Biochemist: What is the target, and where is its site?

Structural biologist: It is subunit E of a V-type proton ATPase from a Candidatus Woesearchaeota archaeon. The site spans several helices and an exposed strand edge. All structures and binding effects here come from computed models, not measurements.

Biochemist: The starting binder is a 75-residue minibinder, and each variant is compared with the parent, the best design so far.

Target: MGLNEVKNSILESAAQKAKAIIEQAGKESATIDHEAKQQLKDLEQKYAHELSDAAKNLEKIKLAAVHSEANHIVLKKKKELIDKAFEMALKEALAQSQKNSSSKKLLEKAKKELEVKYVYCSKNDIKSINGFNCTAADISAGIIAENADKTIRLDYSFETVFDTLKGRVLQDVAKKLFK

Starting binder: GPRLPNGLTLEELVRLVLGPGSPRTTRDASSWIYNLFDVSIDDDLPARVRIWDADGRERVFNPLSSEAREAIRRA

Modelled complex:
Amino acid sequence: MGLNEVKNSILESAAQKAKAIIEQAGKESATIDHEAKQQLKDLEQKYAHELSDAAKNLEKIKLAAVHSEANHIVLKKKKELIDKAFEMALKEALAQSQKNSSSKKLLEKAKKELEVKYVYCSKNDIKSINGFNCTAADISAGIIAENADKTIRLDYSFETVFDTLKGRVLQDVAKKLFK
Amino acid sequence: GPRLPNGLTLEELVRLVLGPGSPRTTRDASSWIYNLFDVSIDDDLPARVRIWDADGRERVFNPLSSEAREAIRRA
Repeated sequence: MGLNEVKNSILESAAQKAKAIIEQAGKESATIDHEAKQQLKDLEQKYAHELSDAAKNLEKIKLAAVHSEANHIVLKKKKELIDKAFEMALKEALAQSQKNSSSKKLLEKAKKELEVKYVYCSKNDIKSINGFNCTAADISAGIIAENADKTIRLDYSFETVFDTLKGRVLQDVAKKLFK
Repeated sequence: GPRLPNGLTLEELVRLVLGPGSPRTTRDASSWIYNLFDVSIDDDLPARVRIWDADGRERVFNPLSSEAREAIRRA
């Protein structure tokens, strides 16, 4: 084996080692690039998913708010209609009170509950109530009755009766609508 | 609930009032409310009772109830 053959063998071995180092570095670089691209892709997918979920959640919140506002508007309108219906009924009851002798009937009811000594009524009813001197009060119709000691007051004024009736109706409405 | 003279219960009246709002619905509800009041004059009309004790303390009953009637009897 000559000197030139040994030199060529050494140079060929060094070239082969250098080629292997370059190939290995290329593979490592490609692996790093692949992993970086995969991480970027994963991040983009995560971000897109998070945005989609946030958009879906925001839509749910907006729809719930719109539905809640619509329900509030409907309930407010229905309350206004109930208030108007009670106002109209009170006006009719006031208009019929003299014909129906409503204050006289209410006084008889009051007499069943307490020993009536003082009666308060509207200016228009003062002359129509027999057996008692009615004192004028700031009521449209009906009566307020008191015992002798003024320790018990029974309020049969139309305003109080209709207010109590409305409270019952609104309570029943709330039970039906809201559980 | 008990039927009113017009054949409706209180529950049916409430559903009528809460249905689709219209001028006719409001007039029908007003008519039923008036009929409830008119019947109640002859029956069990809700009343407010105020009772004051010797110390001037006020008790309010709304409406007039068996508890209120018992309180009236003791006063």

What does Ala47Asn/Pro63Val do?

Structural biologist: Predicted affinity is much lower. In the parent's loops, Ala47 rests against target Tyr156, while Pro63 only grazes target Thr164 and Arg168. The variant has no reliable placement, so its contacts cannot tell us why.

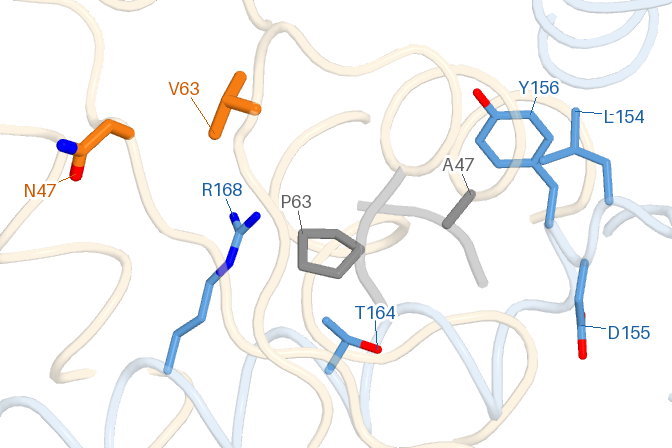
Ala47Asn/Pro63Val overlaid on the parent's pose near target Tyr156, Thr164 and Arg168, with old side chains gray, new ones orange and target residues blue. Dashes in these pictures mark polar contacts in a single prediction; the text goes by what most predictions agree on, which may be fewer bonds.

Biochemist: And Val14Ile/Ala47Asn?

Structural biologist: Again, predicted affinity is far lower. Val14, in the binder's first helix, originally touches target Val173, but this variant's position is also uncertain. Suspicion falls on the shared Asn47.

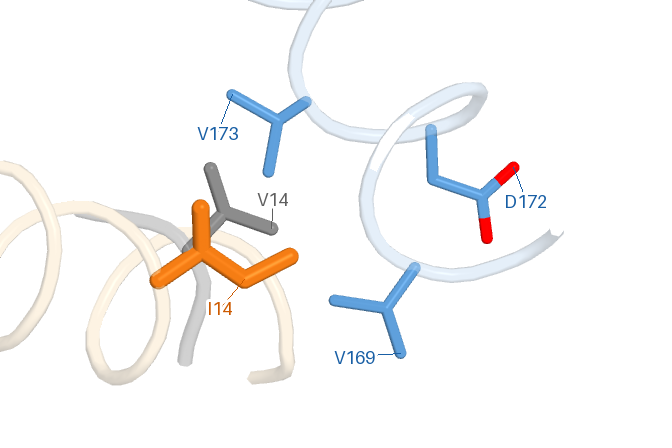
Val14Ile near target Val169, Asp172 and Val173.

Biochemist: What about Gly21Val/Ala47Asn/Asn62Arg?

Structural biologist: It too has much lower predicted affinity. In the parent, loop residues Gly21 and Asn62 respectively brush target Leu81 and hydrogen-bond to target Thr164. No dependable pose emerges, and Asn47 remains the common factor.

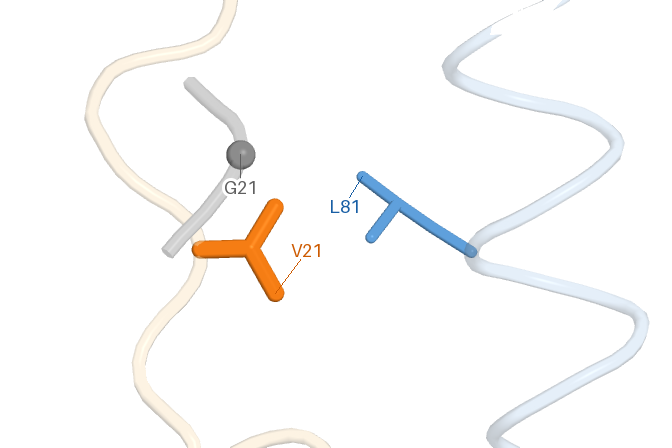
Gly21Val overlaid on the parent's pose beside target Leu81.

Biochemist: How does Thr26Leu/Leu45Val/Arg50Tyr fare?

Structural biologist: Predicted affinity is higher, making this the parent. In the binder's second helix, Leu26 keeps threonine's contacts with target Lys84 and Ala85 and adds Leu81 and Met88, a greasy patch suited to leucine. Loop residue Val45 retains target Tyr156 and Val161 and gains Leu106 and Lys109. Strand residue Tyr50 keeps the backbone pairing with target Arg153 and now packs against it, perhaps also relieving repulsion between two arginines. Any of the three could contribute.

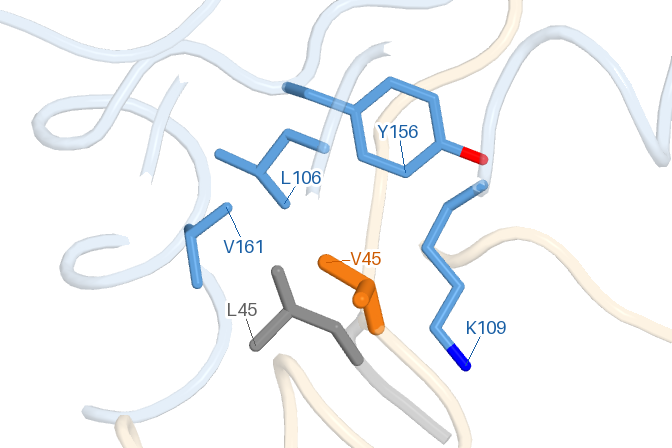
Leu45Val among target Leu106, Lys109, Tyr156 and Val161.

Biochemist: From there, Ala47Val/Val49Ala?

Structural biologist: Predicted affinity is essentially unchanged. Val47 extends from target Tyr156 to Leu154 and Asp155, while shrinking binder strand residue 49 nearly removes its contact with Leu154. The effects may cancel, and neither replacement is kept.

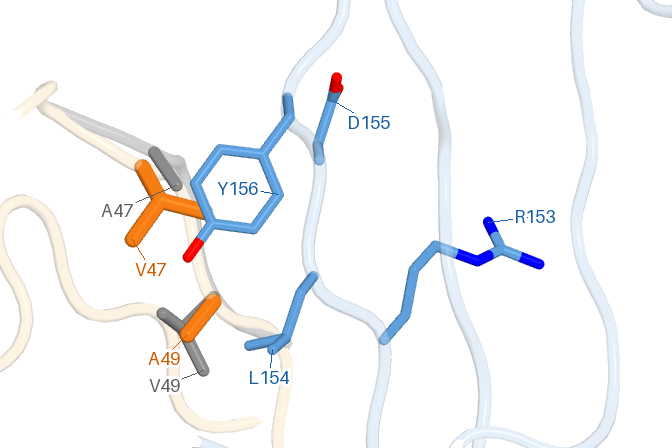
Ala47Val/Val49Ala along target Arg153, Leu154, Asp155 and Tyr156.

Biochemist: What happens with Ala29Gly/Phe37Pro?

Structural biologist: A large drop leaves predicted affinity well below the parent's. Ala29 only skims target Ala85, but Phe37 nestles among target Ala93, Phe158, Val161 and Phe162. Neither new residue holds a contact, and the binder shifts. Losing the ring probably matters, and both glycine and proline can destabilize this second helix.

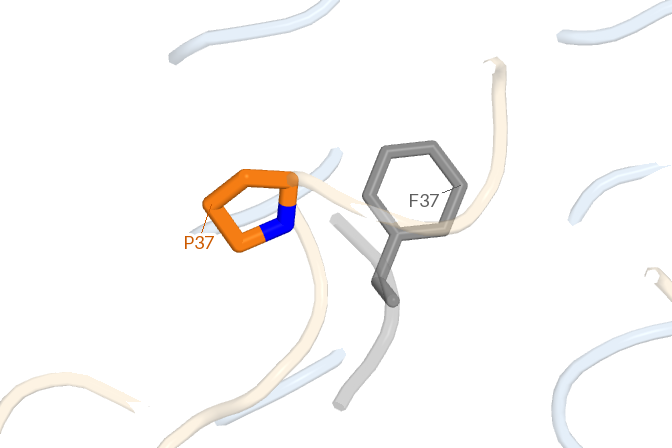
Phe37Pro with the old binder overlaid on the new pose, where no target residue is near enough to draw.

Biochemist: And Glu11Asp/Ala47Leu?

Structural biologist: That lowers predicted affinity. Glu11, in the first helix, has no lasting contact, whereas Asp11 sits near the like charge of target Asp172. Leu47 adds target Leu154 to Tyr156. Repulsion or crowding could be responsible.

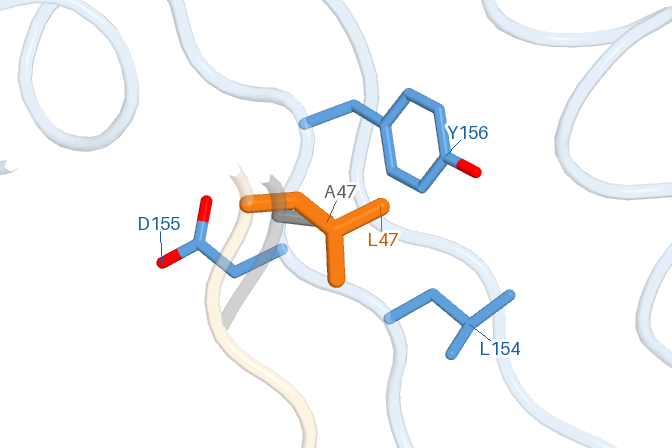
Ala47Leu beside target Leu154, Asp155 and Tyr156.

Biochemist: What of Pro46Gln/Arg48Tyr?

Structural biologist: Predicted affinity comes out much lower. Gln46 gives up proline's loop packing against target Val161, Thr164 and Leu165 for a backbone hydrogen bond to Thr164 and contact with Arg168. Tyr48 preserves strand pairing with target Asp155, but the salt bridge to Asp163 becomes a hydrogen bond. These seem poor trades for a rigid nonpolar ring and a matched charge.

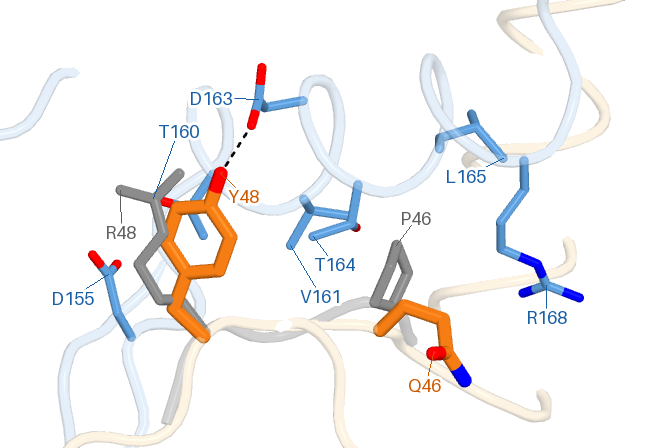
Pro46Gln/Arg48Tyr near target Asp155, Val161, Asp163, Thr164 and Leu165.

Biochemist: How about Leu26Tyr/Phe37Met/Leu64Ile?

Structural biologist: This has far lower predicted affinity. Tyr26 keeps target Leu81 and Met88 but loses Lys84 and Ala85. Met37 stays in the hydrophobic pocket, exchanging target Ala93 for Leu165, and loop residue Ile64 adds target Tyr156 to Glu113. Flexible methionine may fill the pocket less well than a ring, though it is not tested alone.

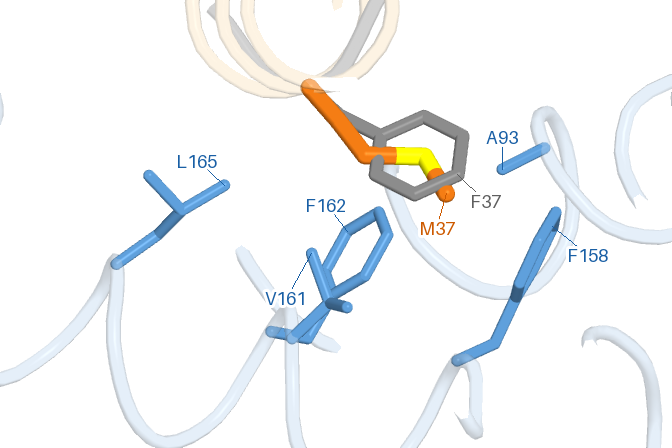
Phe37Met among target Ala93, Phe158, Val161, Phe162 and Leu165.

Biochemist: And Val14Ile/Leu26Gly?

Structural biologist: Predicted affinity is lower. Ile14 keeps target Val173 but loses Lys176. Gly26 gives up leucine's packing and only grazes target Ala85 and Met88, plausibly leaving that patch uncovered and loosening the binder's helix.

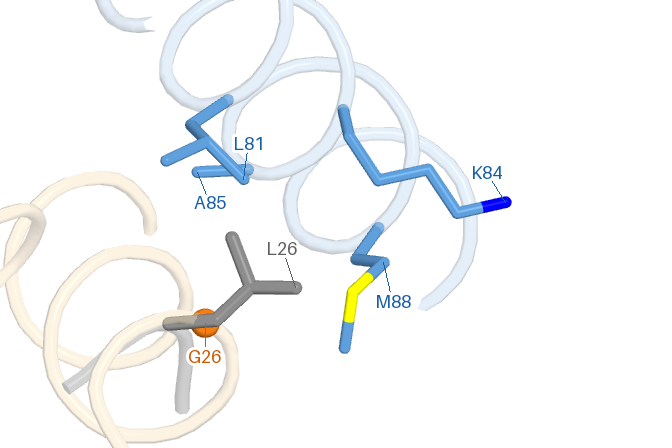
Leu26Gly facing target Leu81, Lys84, Ala85 and Met88.

Biochemist: What does Leu18Gln/Asn62Arg do?

Structural biologist: It gives higher predicted affinity and becomes the parent. Leu18, in the first helix, packs against target Lys78 and Val173, with a backbone hydrogen bond to Lys78; Gln18 merely brushes Leu81. Arg62 loses the hydrogen bond to target Thr164 and finds no stable partner. These contacts don't explain the gain.

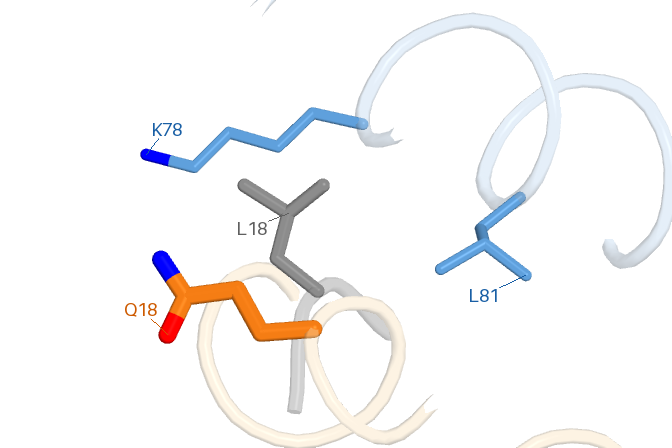
Leu18Gln near target Lys78 and Leu81, with the old binder overlaid on the new pose.

Biochemist: What about Gly21Val/Val45Leu/Tyr50Arg?

Structural biologist: Predicted affinity is much lower. Previously free, position 21 now touches target Leu81 and Phe178. However, Leu45 loses target Leu106 and Tyr156, keeping Lys109 and adding Val161, and Arg50 retains only backbone pairing with target Arg153. Undoing two earlier replacements probably outweighs the new contacts.

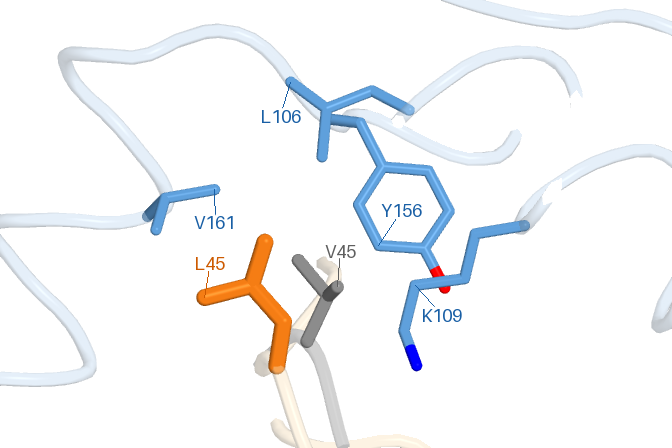
Val45Leu among target Leu106, Lys109, Tyr156 and Val161.

Biochemist: And Gln18Leu/Val45Leu/Ala47Asn?

Structural biologist: Here too, predicted affinity is far lower. Leu18 regains target Lys78, while Leu45 trades target Leu106 and Lys109 for Val161. Asn47 adds contact with target Leu154 and a hydrogen bond to Tyr156. Elsewhere, binder Asp42 loses its salt bridge to target Lys105.

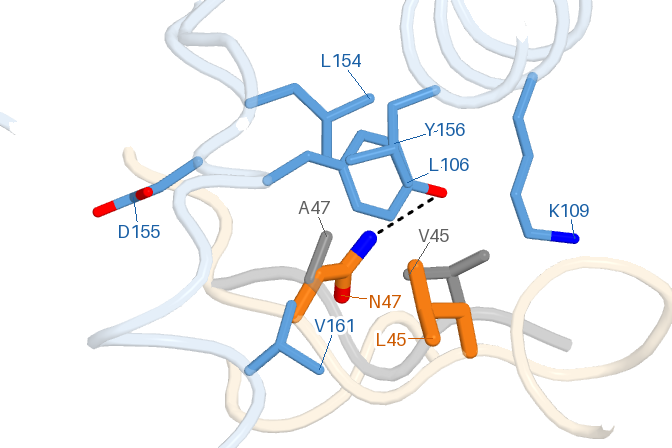
Val45Leu/Ala47Asn near target Leu106, Lys109, Leu154, Tyr156 and Val161.

Biochemist: What about just Gln18Leu/Val45Leu?

Structural biologist: Predicted affinity is lower, but less severely. Leu18 again reaches target Lys78, and Leu45 keeps valine's partners while adding target Val161. Yet binder Pro46 loses Val161 and the Asp42 salt bridge goes, so leucine may displace the loop. Since only position 47 differs from the previous variant, Asn47 appears costly in itself, perhaps because its amide sheds water against a largely nonpolar surface.

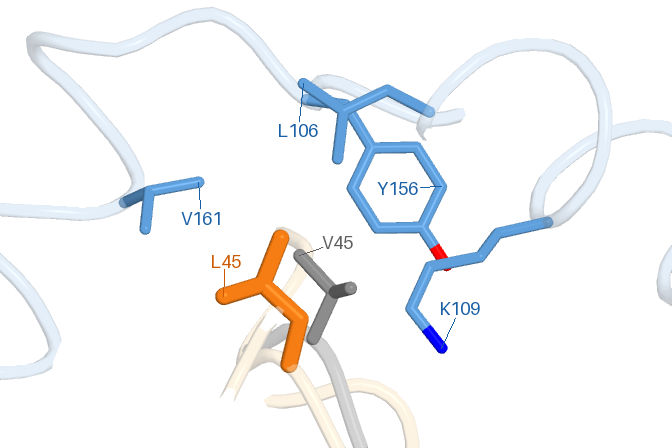
Val45Leu beside target Leu106, Lys109, Tyr156 and Val161.

Biochemist: How does Leu26Thr/Ala47Asn fare?

Structural biologist: The result is much lower predicted affinity. Thr26 keeps target Lys84 but loses Met88. Asn47 again adds target Leu154 to Tyr156, while binder Val49 loses Leu154, suggesting that asparagine disturbs the neighboring strand.

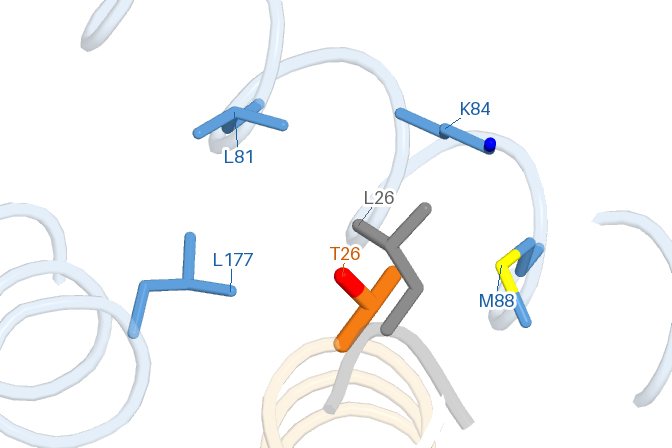
Leu26Thr near target Leu81, Lys84 and Met88.

Biochemist: And Val14Ile/Gly21Val?

Structural biologist: Predicted affinity stays about level, so the parent stands. Neither position has a lasting contact in this parent. Ile14 now reaches target Ala70 and Ile73, and Val21 meets target Leu81 and Phe178, but this peripheral packing apparently adds little.

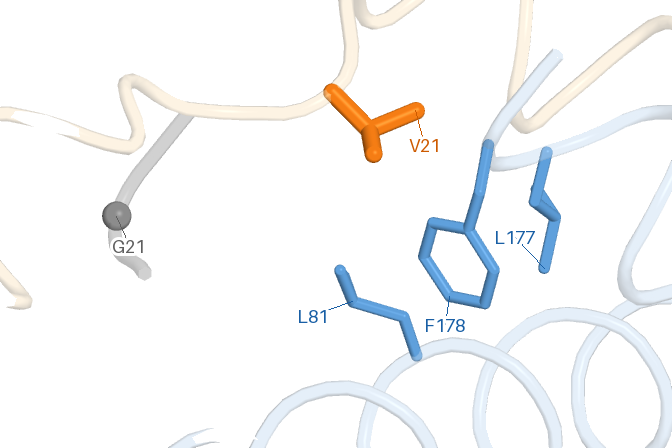
Gly21Val near target Leu81, Leu177 and Phe178, with the old binder overlaid on the new pose.

Biochemist: Which design is best overall?

Structural biologist: The one carrying Leu18Gln/Thr26Leu/Leu45Val/Arg50Tyr/Asn62Arg. Its predicted affinity is much higher than the starting binder's, and its interface is modelled with confidence.

Final binder: GPRLPNGLTLEELVRLVQGPGSPRTLRDASSWIYNLFDVSIDDDVPARVYIWDADGRERVFRPLSSEAREAIRRA

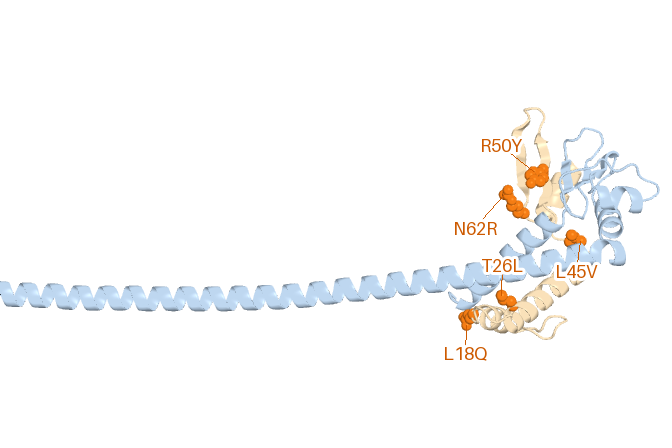
The final complex, with the target pale blue, the binder pale orange and side chains that differ from the start as orange spheres.

Biochemist: So what does this target want from a binder?

Structural biologist: The predictions favor a hydrophobic helix face and a paired strand, joined by a closely fitting loop. On the binder's helix, that means leucine at 26 against target Met88, and Ile33 and aromatic Phe37 against the nonpolar surface around target Phe162. In the loop, they favor compact Val45 by target Leu106, Pro46 against target Leu165, and a small nonpolar residue at 47 by target Tyr156.

Binder residues 48, 50 and 52 pair through their backbones with target Asp155, Arg153 and Thr151. There, the favored side chains are Arg48, bridging to target Asp163, and Tyr50, lying against Arg153. Gln18 and Arg62 are favored as a pair, for unclear reasons.

The clearest thing to avoid is asparagine at 47. Because replacements come in groups, other warnings are less certain: glycine or proline in the second helix, losing the ring at 37, leucine at 45, and giving up Pro46 or the charge at 48. Extra contacts at the periphery do not by themselves bring higher predicted affinity.